# Refining a nanobody against a bacterial SpoU-type methyltransferase

The target was a bacterial tRNA/rRNA methyltransferase SpoU type domain-containing protein, possibly just one domain of it.

Target sequence: MRKLTFEEIKKLKPSIEEVKRKKRNPVYAMLDNVRSLYNVGSVFRTSDAVLLNKLFLCGITGTPPRKEISKTALGAEDIVPWEQNDSSTSVIKKLKKAGVQIAAVELTDKSVQYDKAKYHFPVCFVFGHEVDGISDEVVNMADICVSVPMLGRANSLNVASCFAVIMYDALRKILK

Starting nanobody: EVQLVESGGGLVQAGGSLRLSCVASGITISDDWMAWYRQPPGNERDWVATIFNDHISYADSVKGRFTVSRDNAKNTLYLQMNSLEPEDTATYYCWDNDSEIWGQGTLVTVSS

Structure prediction before any mutation:
């Protein structure tokens, strides 16, 4: 077996114009009060990788253009559809009325382990503040809560790492 | 040009059935993310059902009574509506995600 070279990999990739014309998956994501611009940028990069339909940047969550976002997004912020809204609850109400399932990524007394969850598509995954998580108000609006098992001492994954786990699980479920 | 044309609406008594059709032209709808919406008289447009690949989801109010299907050879999306109730009275619209195009709608009236 042989590793592909950078140039070989580059030849396999669509142009920016080609990727903008691709059909996107019936998956949305919301970052609600995410503090770190570096986490926001990393989320953009994963969103590009899974062809996320749209990224909602809510509350205090920073938006492009920002140097810190660009550093981790590596151009994905120019490809992935996104919008800003001060009110996450307003966006959630609108999505629910349009038939979008709301999946809160949070540990609750009713959370389902992420890999066992069954989603209805389209779905929007909500991720919260790095310290405080998702507010009680937003959790109560969710149709399902899902969690990632934490078997060690840490209480949670970094939000960008958690995002990647959740997105690729969702992608696998779409592809089956 | 992309067009979606709904048909199959009409007047039906409660408990009856109708099958709506949405014929697409200018696009191929196989595997597309498409949806049915309805607008009751004097109200906002409500989501009814979504289809994407093999994944189908329904609004709670229609689950078990309505069925979405797709005939790729005819480039047509269907909505089979059974056990119709007066509350199902609405103009029904077909929607395609990629083109963001709506059809013109077809009126369904369910009499008691």

All structures and outcomes here were computed, and no affinity was measured. Residues are numbered sequentially along each chain, without an antibody numbering scheme.

The starting design sat mainly on target loops. Its D32 (CDR1) and D98 (CDR3) formed salt bridges with target K23, while its W33 lay against target P26, Y28, N53 and P122. In CDR2, T50 met target P122, F52 met P26 and I174, and H55 and S57 hydrogen-bonded to the backbones of I174 and F121, respectively. In the framework, W47 rested on target A98 and G99, and E44 paired with K97.

Each mutant was built from and compared with the reference, the best design up to that point. Edits always name binder residues.

## 1. D98Y

Against the target, the D98Y mutant was predicted to perform better than the reference. Tyrosine gave up the aspartate's salt bridge but still lay against target K23. Lysine has a long hydrocarbon stem beneath its charge, and a ring may cover that stem better than a short acid can. This mutant became the reference.

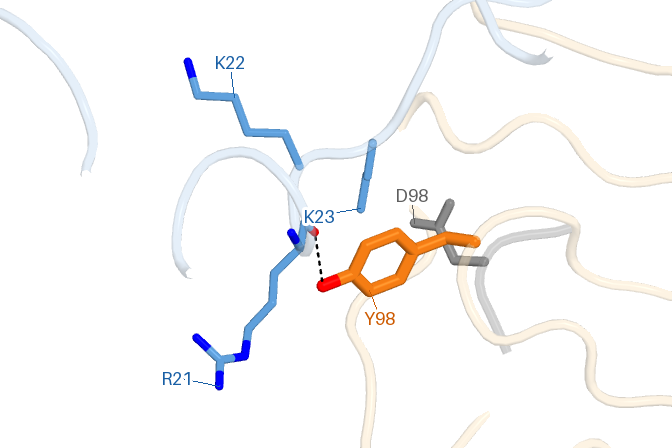
D98Y beside target R21, K22 and K23, with the old side chain gray, the new one orange and target residues blue. The close-ups each come from a single predicted structure, whose polar contacts are dashed; only those that persist from model to model count as bonds in the text.

## 2. T28D, W33F, D54K

With T28D, W33F and D54K, predicted binding went up. Binder position 28 went from grazing target K23 to making a backbone hydrogen bond with it. The smaller ring at 33 kept target P26, Y28 and P122 but lost N53. In CDR2, K54 hydrogen-bonded to the backbone of target K176, which the aspartate had only brushed. No one edit could be credited, and all three were carried forward.

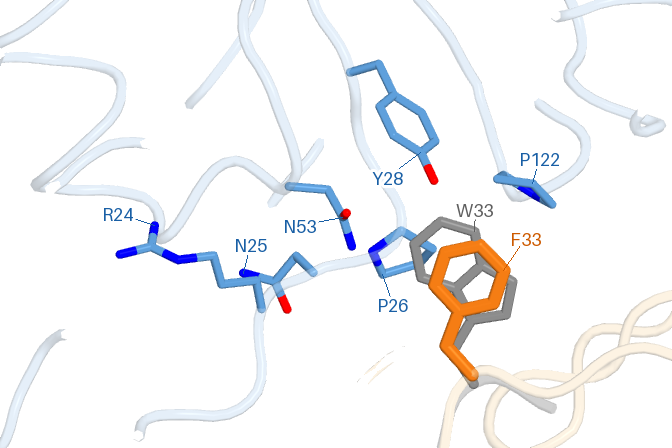
W33F with target R24, N25, P26, Y28, N53 and P122.

## 3. Y98H

The bottom line on Y98H was essentially unchanged predicted binding. In the current reference, Y98 lay along target R21, K22 and K23 and hydrogen-bonded to the R21 backbone. Histidine kept only the K23 contact, suggesting that a ring against this lysine mattered more than the extra reach. Y98 stayed.

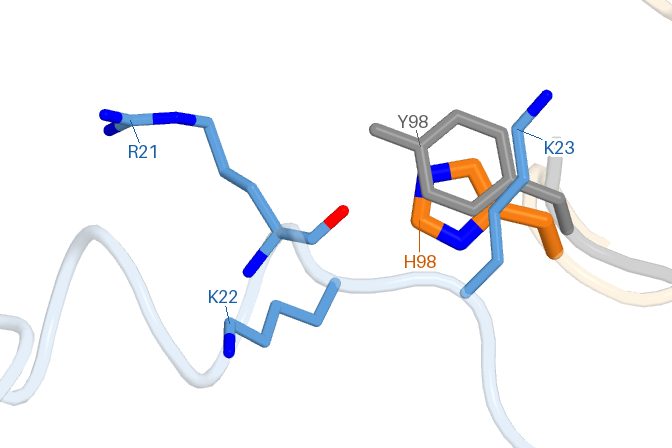
Y98H with target R21, K22 and K23.

## 4. F33D, Y98A

With F33D and Y98A present, the binder's hold was expected to loosen greatly. No reliable pose emerged, so the new contacts were unknown. The edits removed two rings, one facing target P26, Y28 and P122 and the other R21 to K23. Either loss could have been responsible, and neither edit was kept.

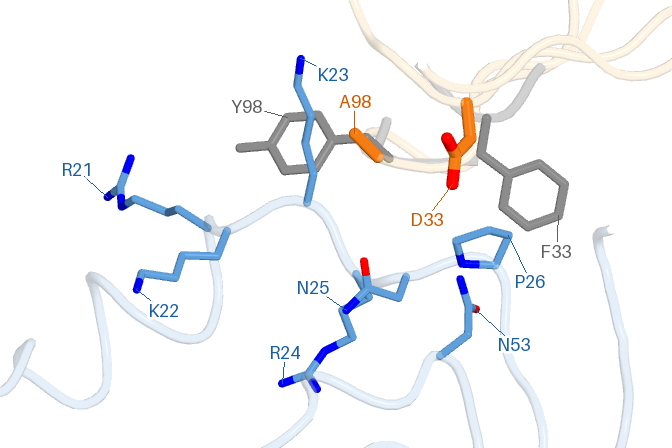
F33D and Y98A with target R21 to P26 and N53.

## 5. D32S, N53L

The mutant carrying D32S and N53L outperformed the reference in the predictions. Serine replaced the salt bridge to target K23 with a hydrogen bond. Meanwhile, binder D31 took up a salt bridge to that lysine, and binder I27 settled against it. L53 lightly touched target I174, where the asparagine had made no consistent contact.

The smaller serine may have let CDR1 fit more closely around K23, although the two edits were not tested apart. The pair entered the reference.

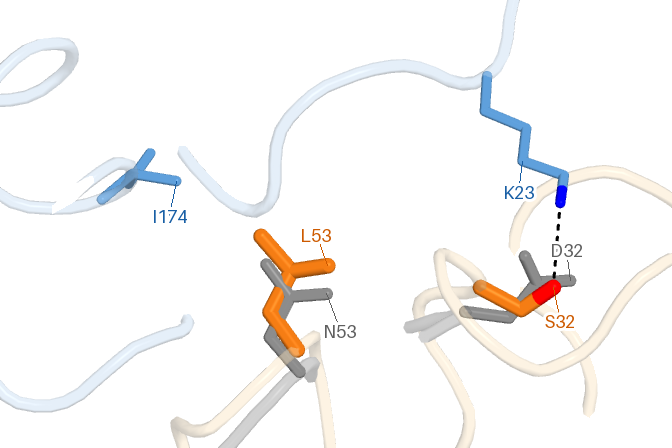
D32S and N53L with target K23 and I174.

## 6. F33W

For F33W, computed binding stayed about where it was. Tryptophan retained target P26, Y28 and P122 and added N25 and N53, without evident benefit. Either aromatic residue seemed to suit this patch, hinting that the gain in mutant 2 owed more to its other edits. F33 remained.

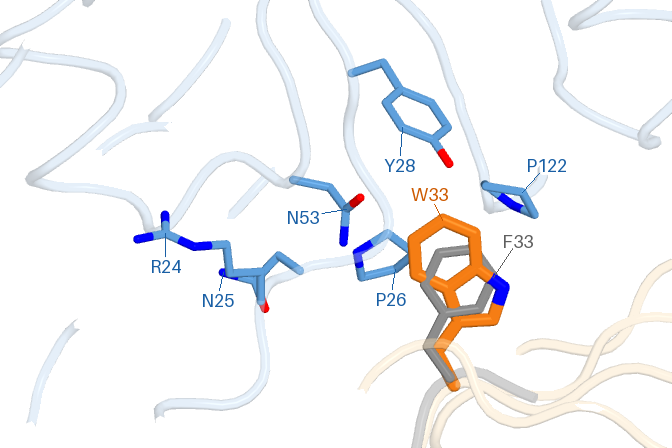
F33W with target R24, N25, P26, Y28, N53 and P122.

## 7. D31E, T50L, Y98K

The result for D31E, T50L and Y98K was far poorer predicted binding, with no dependable placement on the target. The edits lengthened the acid paired with target K23, enlarged the residue against P122, and put a positive charge where tyrosine had faced R21 to K23. Repulsion or crowding was plausible, but the causes could not be separated. The mutant was dropped.

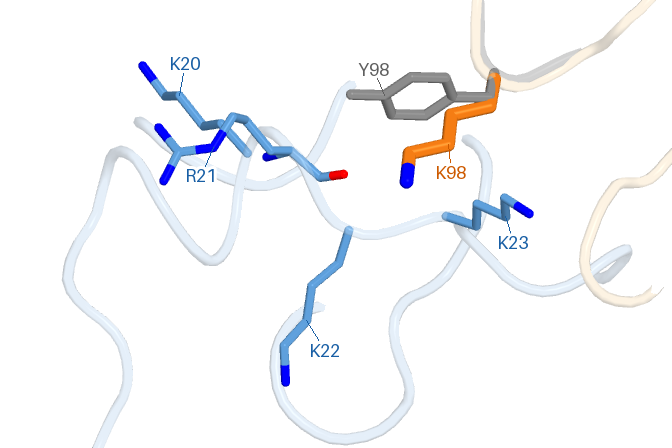
Y98K, laid onto the earlier design's pose, with target K20, R21, K22 and K23.

## 8. Y98D

Once Y98D was in place, the modelled grip weakened sharply. Aspartate still met target K23 but formed no salt bridge, and the tyrosine's contacts with R21 and K22 vanished. Binder I27 also lost K23. Echoing mutant 1, an opposite charge seemed a poor substitute for a ring here, and Y98 was retained.

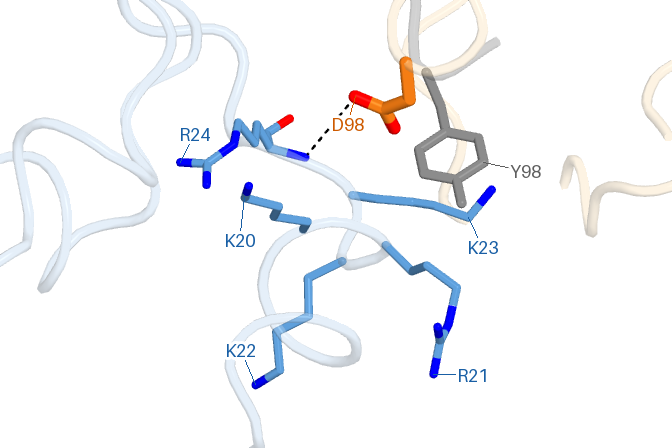
Y98D with target K20 to R24.

## 9. D28I, S32R, F52I

The D28I, S32R and F52I mutant was predicted to do far worse than the reference, and its pose was uncertain. Binder D28 and S32 had both hydrogen-bonded to target K23, and F52 had covered P26 and I174. Arginine brought bulk and like charge to a position beside the lysine, but that was only one possible cause. None of the edits was adopted.

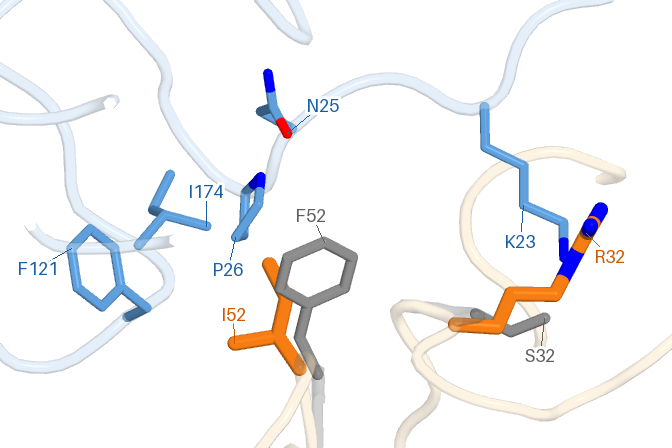
F52I and S32R, laid onto the earlier design's pose, with target K23, N25, P26, F121 and I174.

## 10. F52I

With F52I alone, predicted binding fell steeply. Isoleucine kept target P26 but traded I174 for F121 and P122. Over in CDR1, I27 and D31 lost their contacts with target K23, including the salt bridge. Hydrophobicity alone was evidently insufficient, and the phenyl ring's span from P26 to I174 may have steadied the whole pose. This edit could by itself have accounted for mutant 9. F52 stayed.

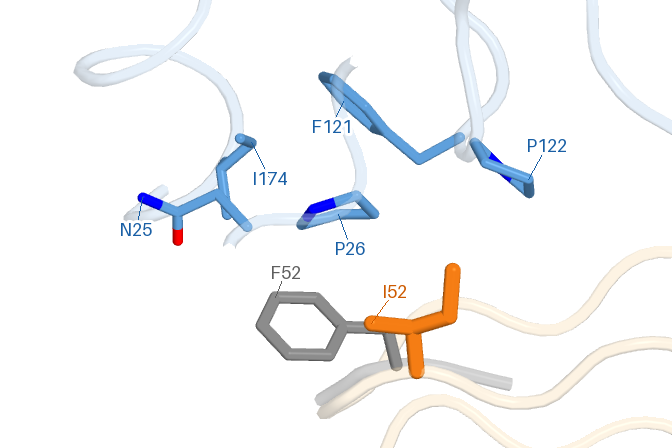
F52I with target N25, P26, F121, P122 and I174.

## 11. S32Y, N97G

For S32Y with N97G, the upshot was much poorer computed binding and no trustworthy pose. Binder S32 had hydrogen-bonded to target K23, and binder N97 to target N53. Tyrosine may have crowded the lysine, while glycine removed a polar side chain and may have made CDR3 more flexible. The reference stood.

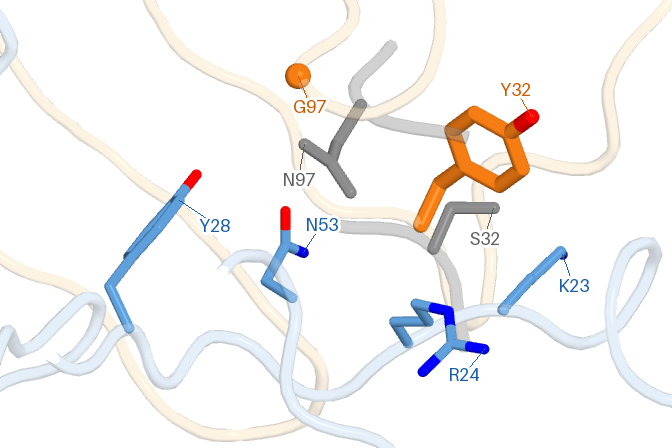
S32Y and N97G with target K23, R24, Y28 and N53.

## 12. D31E, S32R, F52W

Given D31E, S32R and F52W, the hold was expected to slacken greatly. The complex could not be modelled with confidence. All three side chains grew, two at positions facing target K23 and one facing P26 and I174. Tryptophan preserved aromatic character, but its own effect could not be read from this combination, which was set aside.

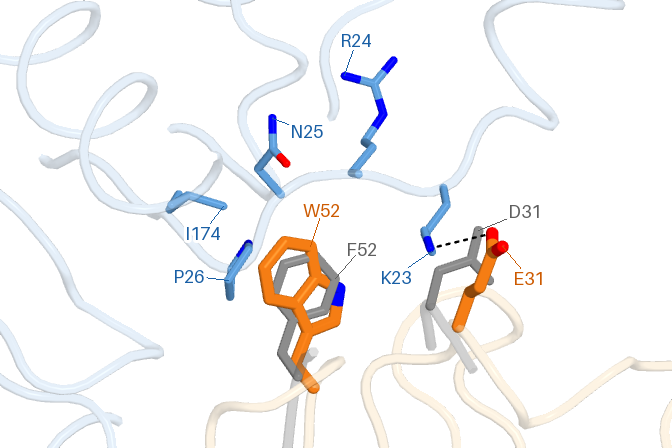
F52W and D31E with target K23 to P26 and I174.

## 13. S32Y, F33W, Y98P

Carrying S32Y, F33W and Y98P, the binder fared far worse than the reference in the predictions, leaving its contacts unresolved. F33W had been tolerated alone, so suspicion fell on the other two edits. Tyrosine replaced a small hydrogen-bonding partner of target K23, while proline removed the ring along R21 to K23 and constrained the CDR3 backbone. Nothing was carried forward.

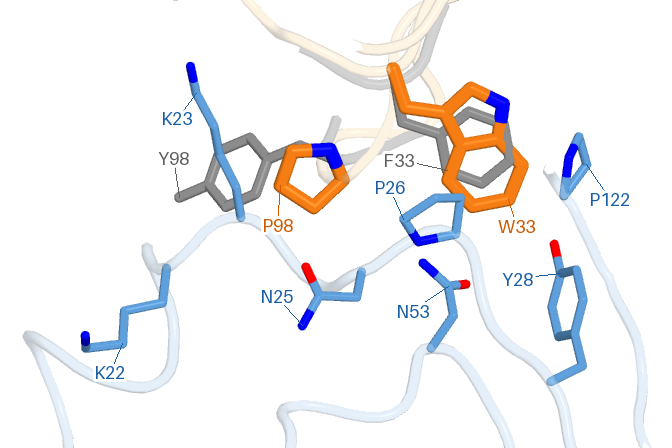
F33W and Y98P with target K22, K23, N25, P26, Y28, N53 and P122.

## 14. T50D

With T50D, modelled binding dropped a long way. Threonine had sat against target P122, whereas aspartate only skimmed G99, F121 and P122. Binder I27 also lost target K23, and binder F33 lost target Y28. A carboxylate is costly to strip of water, and this largely nonpolar patch probably offered little in return. T50 was kept.

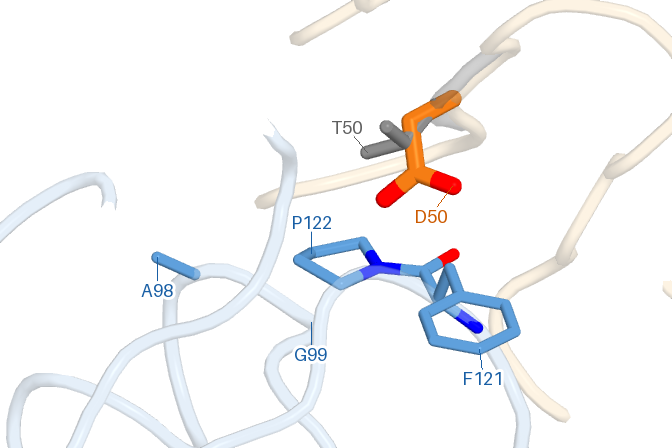
T50D with target A98, G99, F121 and P122.

## 15. I27F, D31I

The outcome of I27F and D31I was far weaker predicted binding, without a credible pose. Both original residues had touched target K23. Isoleucine at 31 could not form the aspartate's salt bridge, and phenylalanine at 27 may have been too bulky, though neither explanation was isolated. The edits were discarded.

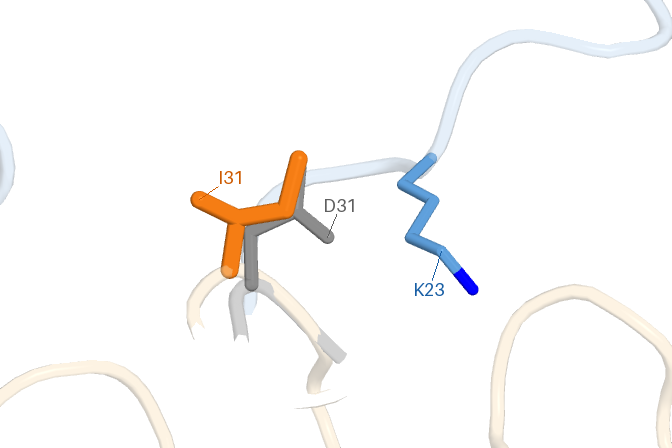
D31I with target K23.

## 16. Y98E

With Y98E present, the binder's grip was predicted to loosen markedly. Glutamate made only glancing contact with target R21, K22 and K23, and the tyrosine's hydrogen bond to the R21 backbone disappeared. Binder I27 again lost K23. As with aspartate, charge apparently could not replace the flat surface of a ring, so Y98 stayed.

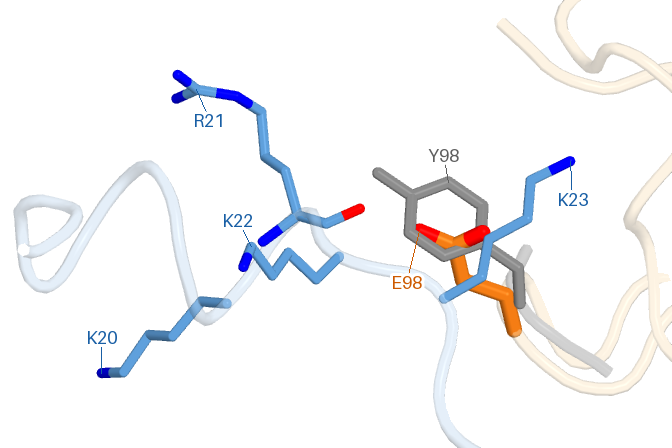
Y98E with target K20, R21, K22 and K23.

## The final design and what the target wants

The best design was mutant 5, which differed from the start by T28D, D32S, W33F, N53L, D54K and D98Y. It was predicted to bind far better than the starting nanobody, with a confidently modelled interface.

Final sequence: EVQLVESGGGLVQAGGSLRLSCVASGIDISDSFMAWYRQPPGNERDWVATIFLKHISYADSVKGRFTVSRDNAKNTLYLQMNSLEPEDTATYYCWDNYSEIWGQGTLVTVSS

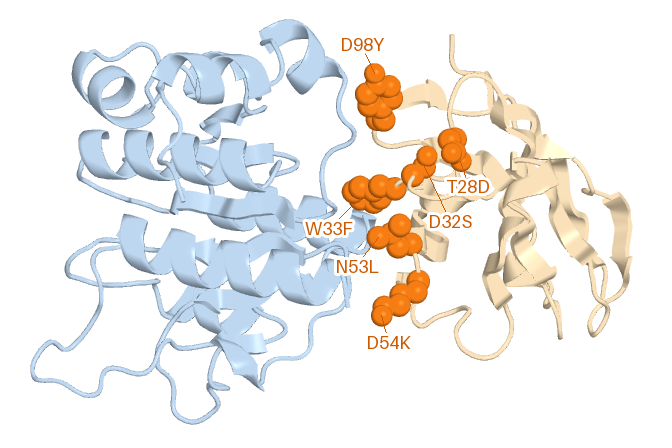
The whole final complex, with the target pale blue, the binder pale orange and side chains that differ from the start as orange spheres.

The predictions favored surrounding target K23 with mixed chemistry: nonpolar I27, a backbone hydrogen bond from D28, a salt bridge from D31, a small polar S32, and a ring at 98, either tyrosine or histidine. Of these, only position 98 was tested alone.

On the neighboring, more hydrophobic surface, they favored phenylalanine or tryptophan at binder position 33 over target P26, Y28 and P122, phenylalanine at 52 between P26 and I174, and threonine at 50 against P122. Binder K54, H55 and S57 added hydrogen bonds to the target backbone, N97 bonded to target N53, and W47 covered target A98 and G99, though their individual worth was not established.

The clearest things to avoid were an acid at binder position 98, despite the basic residues nearby, aspartate at 50 and isoleucine at 52. Large residues at 32 also looked risky, but appeared only alongside other edits. Overall, the predictions favored well-fitted rings and one well-placed salt bridge over extra negative charge at the interface.